A helical surface that mixes greasy side chains with charged ones poses a chemical problem: a binder must cover the aromatic rings and leucines without stranding the arginines and acids beside them. Here that surface belongs to a siderophore-related non-ribosomal peptide synthase from Paraburkholderia, possibly a single domain of it, and the binder is a nanobody.

Target sequence: MNGEVTELRDHAFARAAEANAHKDAESTELSAAIRCEAATRARVAISHQRLLRQRALVHGLAVGGVDQSFARHCLQGLEDSFHALSLIWEMRLHKLDALLDSEAR

Starting nanobody: QVQLQESGGGLVQPGGSLRLSCSASGSTRRILAMGWYRQALGKQRELVANIPLSGEINYIDSVKGRFTISRDNAKNMVYLQMNSLKPEDTAVYFCNAESISARSRTGSEEYWGQGTQVTVSS

In silico complex, binder last:
Amino acid sequence: MNGEVTELRDHAFARAAEANAHKDAESTELSAAIRCEAATRARVAISHQRLLRQRALVHGLAVGGVDQSFARHCLQGLEDSFHALSLIWEMRLHKLDALLDSEAR
Amino acid sequence: QVQLQESGGGLVQPGGSLRLSCSASGSTRRILAMGWYRQALGKQRELVANIPLSGEINYIDSVKGRFTISRDNAKNMVYLQMNSLKPEDTAVYFCNAESISARSRTGSEEYWGQGTQVTVSS
């Protein structure tokens, strides 16, 4: 009379299959989060380089006593763009940290 | 929140060399750039060298060819190799980090170390 043992093994097998599917999905989500964070980081770095160059331009004009009003206006635009990208990057980092913490558990 | 700790300062003769180190801890994954500033007695703090996450390393003209900034991302360390030191390099040297910040109006915040004294004297 093996019906109970077979049924328990069928449940255990289904349990193992569900656990593997969850683990695979979590690993895929982590891989995507890593790629998204890296892509956003690259965009932030480019935006940050532009910001650094514009800050240097504004400083140089100020030291030279040259009208800096246009350069400061452009700087404001670059600061706004950089701020928006930094918010996105922080969101990507938060998502990645949460997934890494979940995997460690 | 980023904490910075400098080391490597000291007294050296003209023409000598020093290597400054800066250790970063805390939320280091958010760092965009690290650098060194210096402040001589009675003067304003000035940039010496900057190493961004990506892009060009920057030096002030007076240190080009003599100073080299580098970083070790695995150790969260930034270094300033200072060669051919001159009396005018005498200053407190500060490590600096620029980090993204959602709460900052400009998208980033700066963090500073306590500084390390470099004295170049006969």

Nothing here is measured: every structure and outcome comes from a model that predicts structures. Residues are numbered sequentially along each chain, without an antibody numbering scheme. Every swap is made in the nanobody, and each mutant is built on and compared with the incumbent, the best design so far.

## Position 101

What happens on changing serine 101 to proline, in CDR3, where the serine only grazes the target's Glu90? The swap is predicted to impair binding, and the mutant cannot be placed reliably. Proline restricts the backbone and removes its amide hydrogen, which may disturb the loop.

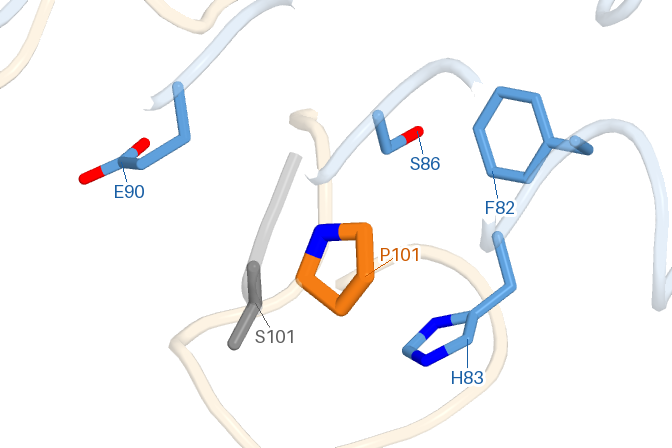
Serine 101 to proline near the target's Ser86 and Glu90, with the old side chain gray, the new one orange and target residues blue. These views use one predicted model apiece and draw its polar contacts as dashes; the text goes by what most predictions agree on, which may be fewer bonds.

## Positions 32 and 100

Leu32 in CDR1 rests against the target's His48, Phe82 and Trp89, and Ile100 in CDR3 against its Ser86, Trp89 and Glu90. How do leucine 32 to aspartate and isoleucine 100 to valine fare together? Predicted affinity is far lower, with no dependable pose. Burying a charge among aromatic rings is a plausible cause, though this pair cannot separate the swaps.

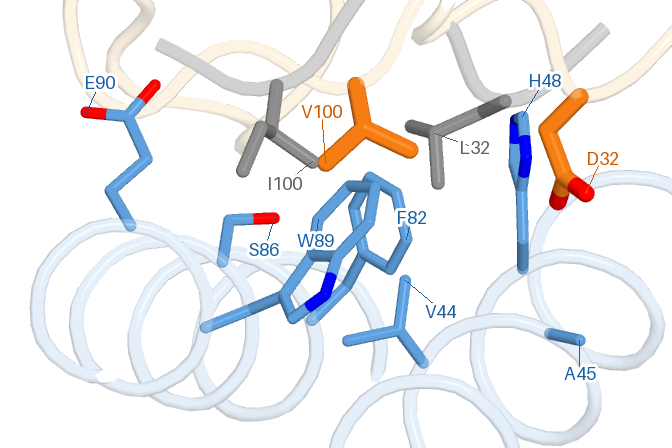
Leucine 32 to aspartate and isoleucine 100 to valine, with the target's His48, Phe82, Trp89 and Glu90.

## Position 32

Would leucine 32 to methionine, on its own, suit the same aromatic patch? The mutant ranks lower, and its placement is uncertain. Methionine is also hydrophobic, but unbranched and more flexible, so the patch probably selects for shape too.

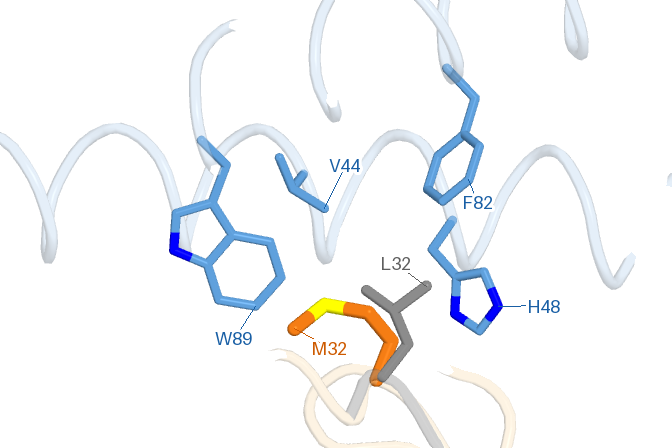
Leucine 32 to methionine, overlaid on the earlier design's pose, beside the target's His48, Phe82 and Trp89.

## Position 100

And isoleucine 100 to valine alone, against the target's Ser86, Trp89 and Glu90? The predicted ranking is essentially unchanged. Valine keeps the same partners, while the binder's Ser54 gains a backbone hydrogen bond to the target's Gln49 and its Gly107 loses one to Ser86. This points to aspartate as the likely trouble in the earlier pair.

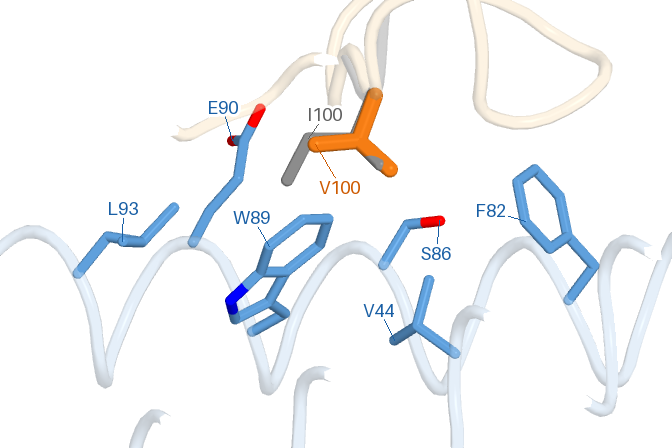
Isoleucine 100 to valine among the target's Ser86, Trp89 and Glu90.

## Positions 29 and 50

Arg29 in CDR1 forms a salt bridge with the target's Asp97, while Asn50 in CDR2 brushes its Leu52. What follows from arginine 29 to valine with asparagine 50 to tyrosine? The mutant draws level in the prediction.

Valine packs against the target's Leu93 and tyrosine against its Leu52, and the binder's Arg30 pairs with Glu90. These gains may offset the loss of the Asp97 bridge and of backbone hydrogen bonds from the binder's Ala102 and Gly107.

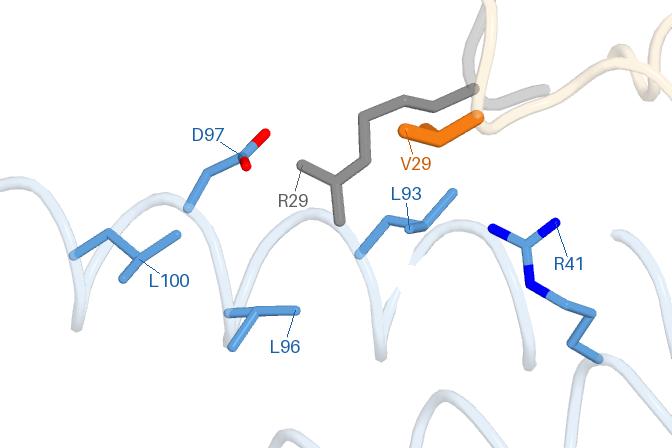
Arginine 29 to valine near the target's Leu93, Leu96 and Asp97.

## Position 54

Ser54 in CDR2 lightly contacts the target's Ala45 and Gln49, so what does serine 54 to tyrosine do? Predicted affinity holds about steady. Tyrosine lies against Ala45 and makes a backbone hydrogen bond to Gln49, and the binder's Arg30 again pairs with Glu90. Extra contacts need not raise the ranking.

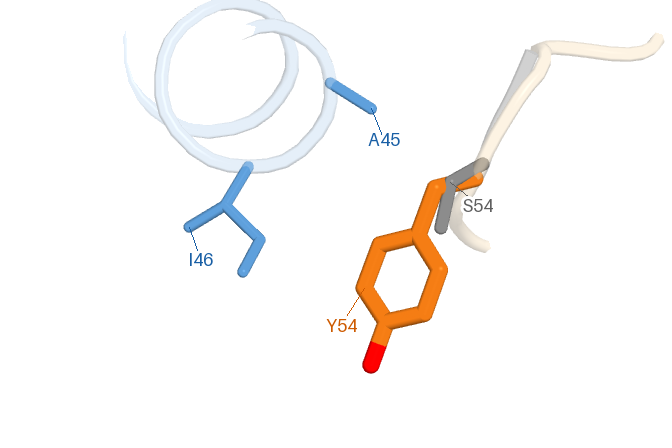
Serine 54 to tyrosine beside the target's Ala45 and Ile46.

## Positions 32 and 108

Leu32 shares the target's Phe82 with Ser108 of CDR3. How does the design respond to leucine 32 to isoleucine plus serine 108 to aspartate? It underperforms in silico and lacks a trustworthy pose. Moving the leucine's branch point could spoil the fit, as could putting a charge against a phenyl ring.

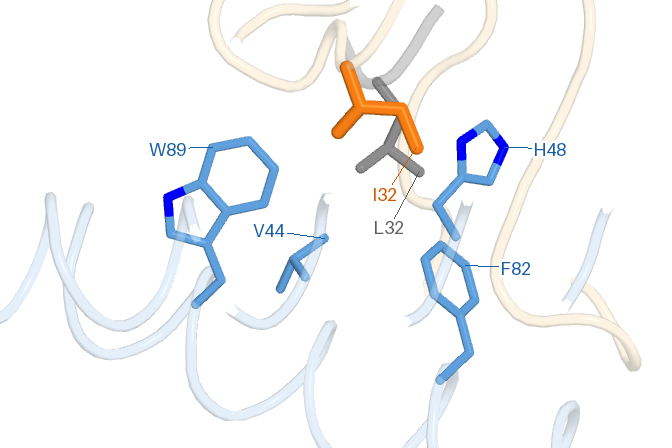
Leucine 32 to isoleucine with the target's His48, Phe82 and Trp89.

## Positions 30 and 107

Arg30 in CDR1 leans on the target's Leu93, and the backbone of Gly107 in CDR3 hydrogen-bonds to its Ser86. What of arginine 30 to tryptophan with glycine 107 to isoleucine? The mutant comes out far behind in the prediction, without a settled position on the target. Either the lost charge or new bulk at the glycine could be responsible.

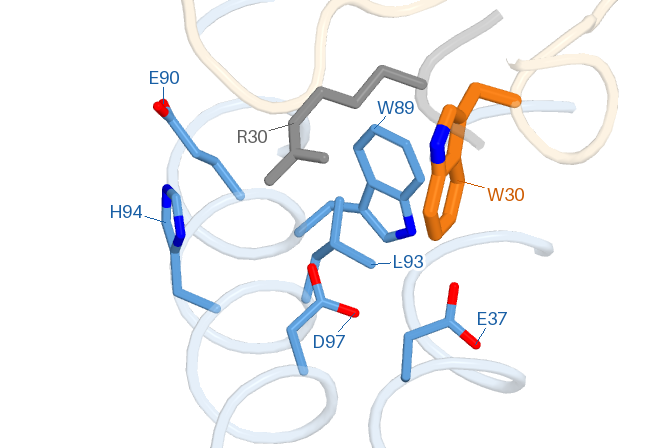
Arginine 30 to tryptophan near the target's Trp89, Glu90, Leu93 and Asp97.

## Position 100 again

What does isoleucine 100 to alanine do where the isoleucine meets the target's Ser86, Trp89 and Glu90? It is predicted to improve binding greatly, and the mutant becomes the incumbent.

Alanine packs only against Trp89, while the binder's Arg30 now reaches that ring and forms a salt bridge with Glu90. The bridge also appeared in mutants that tied, so it is unlikely to be the whole explanation. Perhaps both isoleucine and valine, branched close to the backbone, crowd a spot that a methyl group fits.

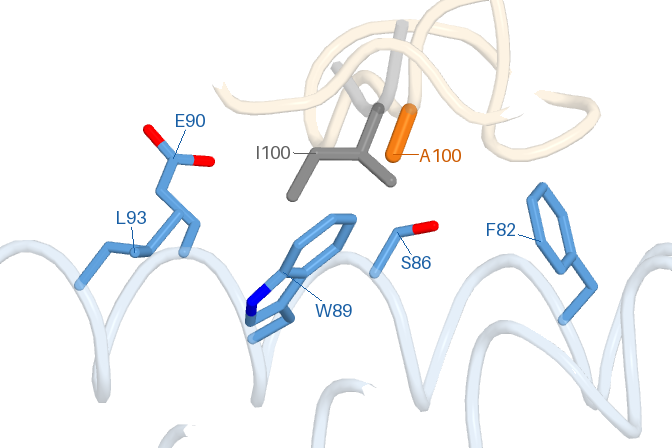
Isoleucine 100 to alanine among the target's Ser86, Trp89 and Glu90.

## Positions 32 and 53

Leu32 sits in the aromatic patch, and Leu53 in CDR2 now only skims the target's Arg41. Where do leucine 32 to phenylalanine and leucine 53 to serine leave the design? It ranks far lower, and no convincing pose emerges. The ring may be too large, or serine may remove useful hydrophobic surface.

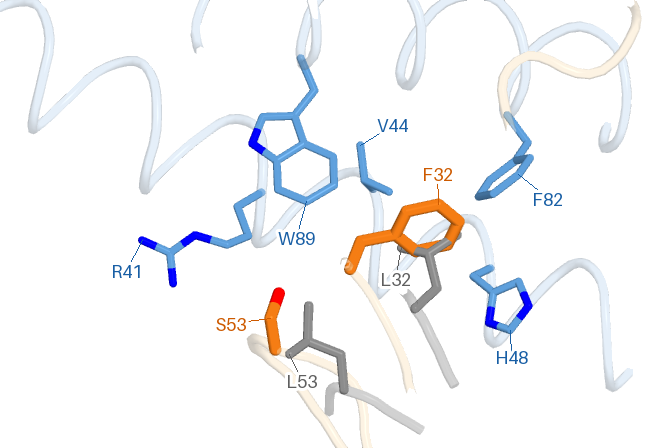
Leucine 32 to phenylalanine and leucine 53 to serine, with the target's Arg41, His48, Phe82 and Trp89.

## Position 50

How does asparagine 50 to arginine fare, given the asparagine's faint contact with the target's Leu52? Predicted affinity is much lower, and the pose is unreliable. Tyrosine was tolerated here in a double mutant, so charge seems a likelier cause than bulk alone, especially since this target helix carries Arg53 and Arg55.

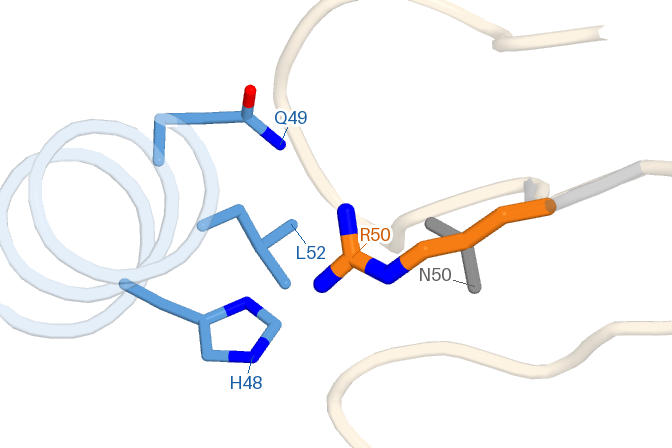
Asparagine 50 to arginine, overlaid on the earlier design's pose, near the target's His48, Gln49 and Leu52.

## Position 104

Ser104 in CDR3 makes a backbone hydrogen bond to the target's His83. Does serine 104 to arginine matter? The mutant ties with the incumbent in silico. The bond persists, presumably because it does not rely on the binder's side chain.

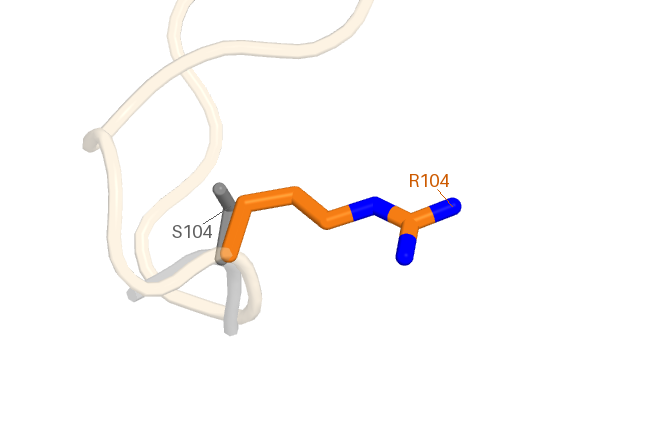
Serine 104 to arginine, with no target residue close enough to draw.

## Positions 99 and 110

Neither Ser99 nor Glu110 in CDR3 touches the target consistently. What comes of serine 99 to valine with glutamate 110 to asparagine? The pair outperforms the incumbent in silico, and both swaps are carried forward. The new residues make no lasting contact either, so contacts do not explain the gain. Loop shape or overall charge might, through either swap.

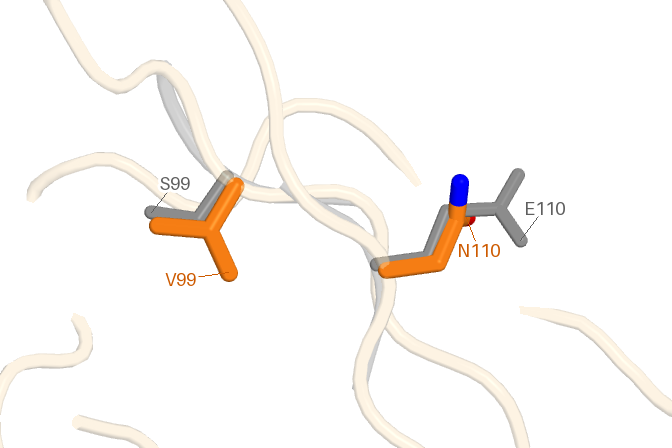
Serine 99 to valine and glutamate 110 to asparagine, with no target residue near enough to show.

## Position 52

Pro52 in CDR2 just reaches the target's Gln49 and Leu52. What is the effect of proline 52 to leucine? Predicted affinity is higher, and this mutant takes over as the incumbent.

Leucine packs against both residues. The binder's Leu53 also settles against the target's Trp89 and its Ser54 against Ala45, while its Ser101 gains a backbone hydrogen bond to Ser86. A longer side chain and freer backbone probably seat CDR2 better, outweighing the loss of the binder's Glu98 salt bridge to Arg55 and its Thr106 contact with Glu79.

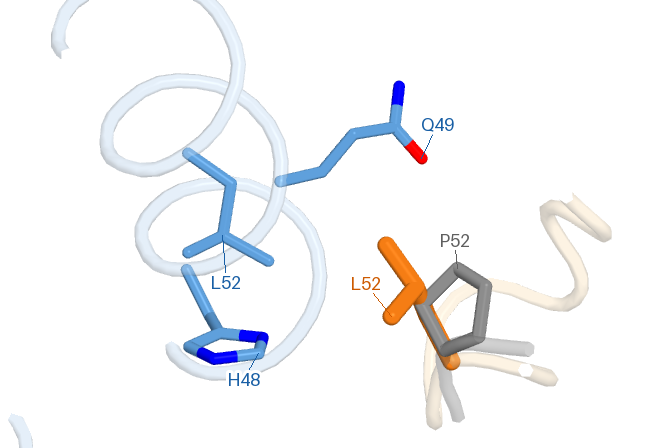
Proline 52 to leucine beside the target's His48, Gln49 and Leu52.

## Position 54 again

Ser54 now packs against the target's Ala45 and Gln49 and hydrogen-bonds to the latter. What about serine 54 to isoleucine? The mutant ranks about the same. Isoleucine adds packing on the target's Ile46 but gives up the hydrogen bond, and the binder's Ser101 loses its bond to Ser86. The trade appears even.

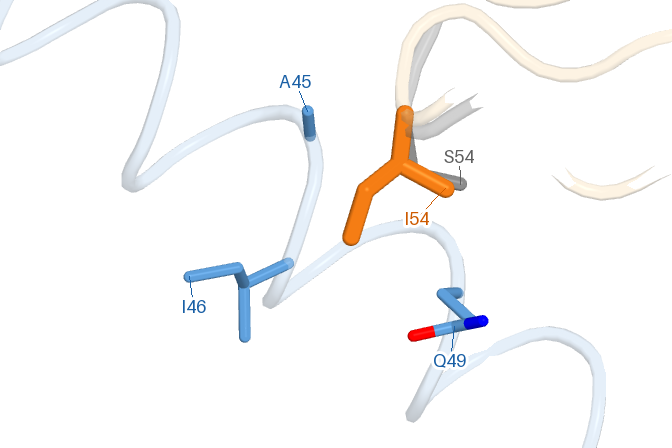
Serine 54 to isoleucine with the target's Ala45, Ile46 and Gln49.

## Position 30

Arg30 lies across the target's Trp89, Glu90 and Leu93, forming a salt bridge with the glutamate. How does arginine 30 to phenylalanine compare? It comes out behind in the prediction. The ring covers the same residues but cannot pair with Glu90, which is the likely cost. The binder's Ser101 also loses its hydrogen bond, but that happened without penalty in the previous mutant.

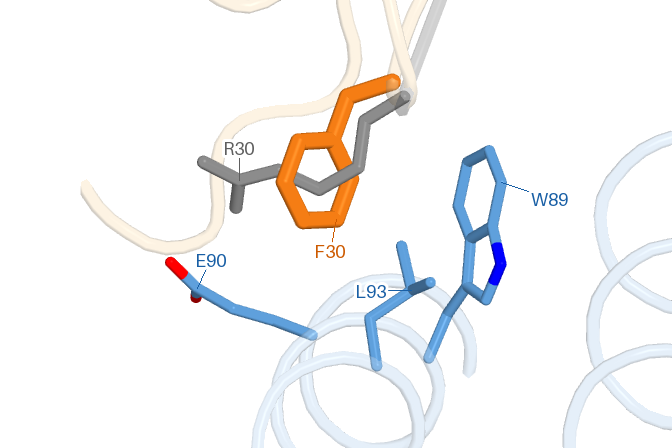
Arginine 30 to phenylalanine against the target's Trp89, Glu90 and Leu93.

## Position 106

Thr106 in CDR3 lies at the fringe of the target's Arg55 and Phe82. What does threonine 106 to glutamate bring? Predicted affinity scarcely moves. The glutamate stays just as peripheral and forms no salt bridge, suggesting that a nearby opposite charge is not enough.

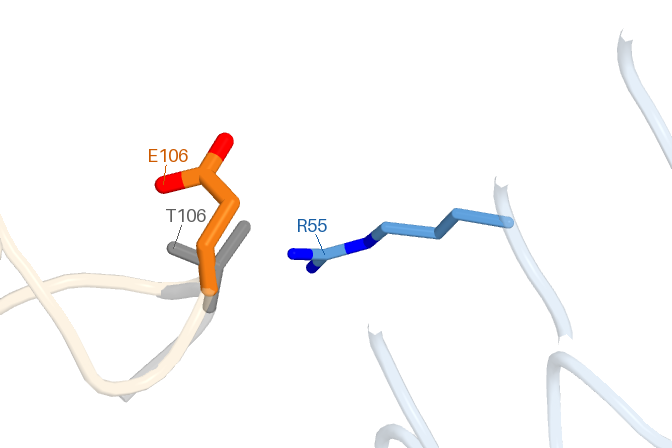
Threonine 106 to glutamate near the target's Arg55.

## Position 105

Arg105 in CDR3 makes only glancing contact with the target's His83. Does arginine 105 to serine change anything? The prediction is effectively a tie. Serine is equally marginal, and although the binder's Ser101 again loses its hydrogen bond, this side chain seems to contribute little.

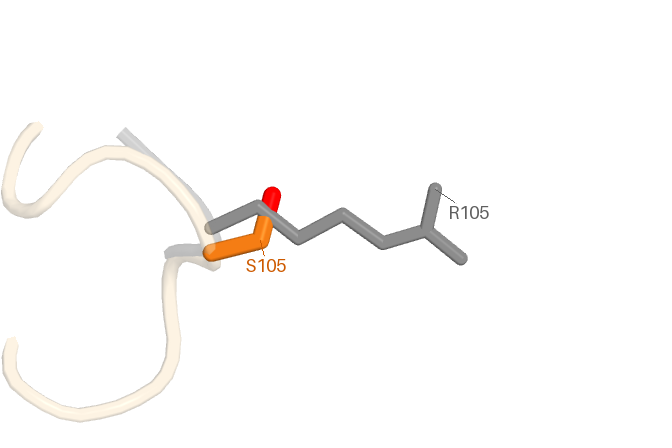
Arginine 105 to serine, with no target residue within drawing range.

## The resulting design

The best design carries isoleucine 100 to alanine, serine 99 to valine, glutamate 110 to asparagine and proline 52 to leucine. It ranks far above the start, with a confidently predicted interface.

Final nanobody: QVQLQESGGGLVQPGGSLRLSCSASGSTRRILAMGWYRQALGKQRELVANILLSGEINYIDSVKGRFTISRDNAKNMVYLQMNSLKPEDTAVYFCNAEVASARSRTGSENYWGQGTQVTVSS

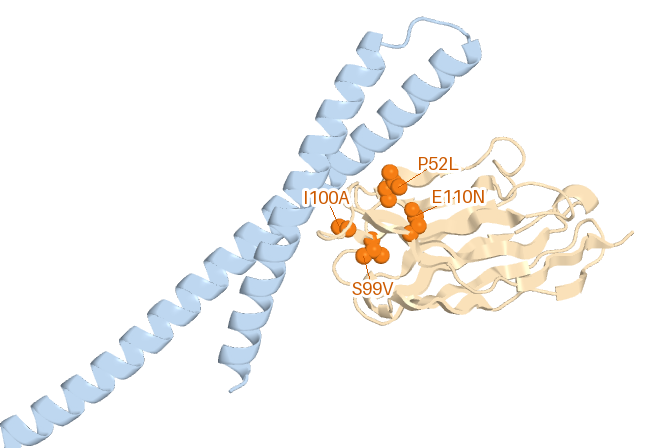
The final complex, with the target pale blue, the binder pale orange and side chains that differ from the start as orange spheres.

The predictions favor closely fitted hydrophobic side chains on the binder: leucine at 32 against the target's His48 and Phe82, alanine at 100 against Trp89, and leucine at 52 against Gln49 and Leu52. They also favor arginine at 30, which offers packing for the target's Trp89 and Leu93 and a charge for its Glu90.

Around this modelled core, the binder's Arg29 pairs with Asp97, its Glu56 pairs with Arg53, its Glu98 hydrogen-bonds to His48, and CDR3 makes backbone hydrogen bonds to His83 and Ser86. Binder positions 54, 104, 105 and 106 tolerate the swaps tried, and valine 99 with asparagine 110 is favored as a pair.

The predictions argue against replacing the binder's Leu32, and against branched bulk at 100, proline at 101, arginine at 50 and an aromatic ring in place of Arg30.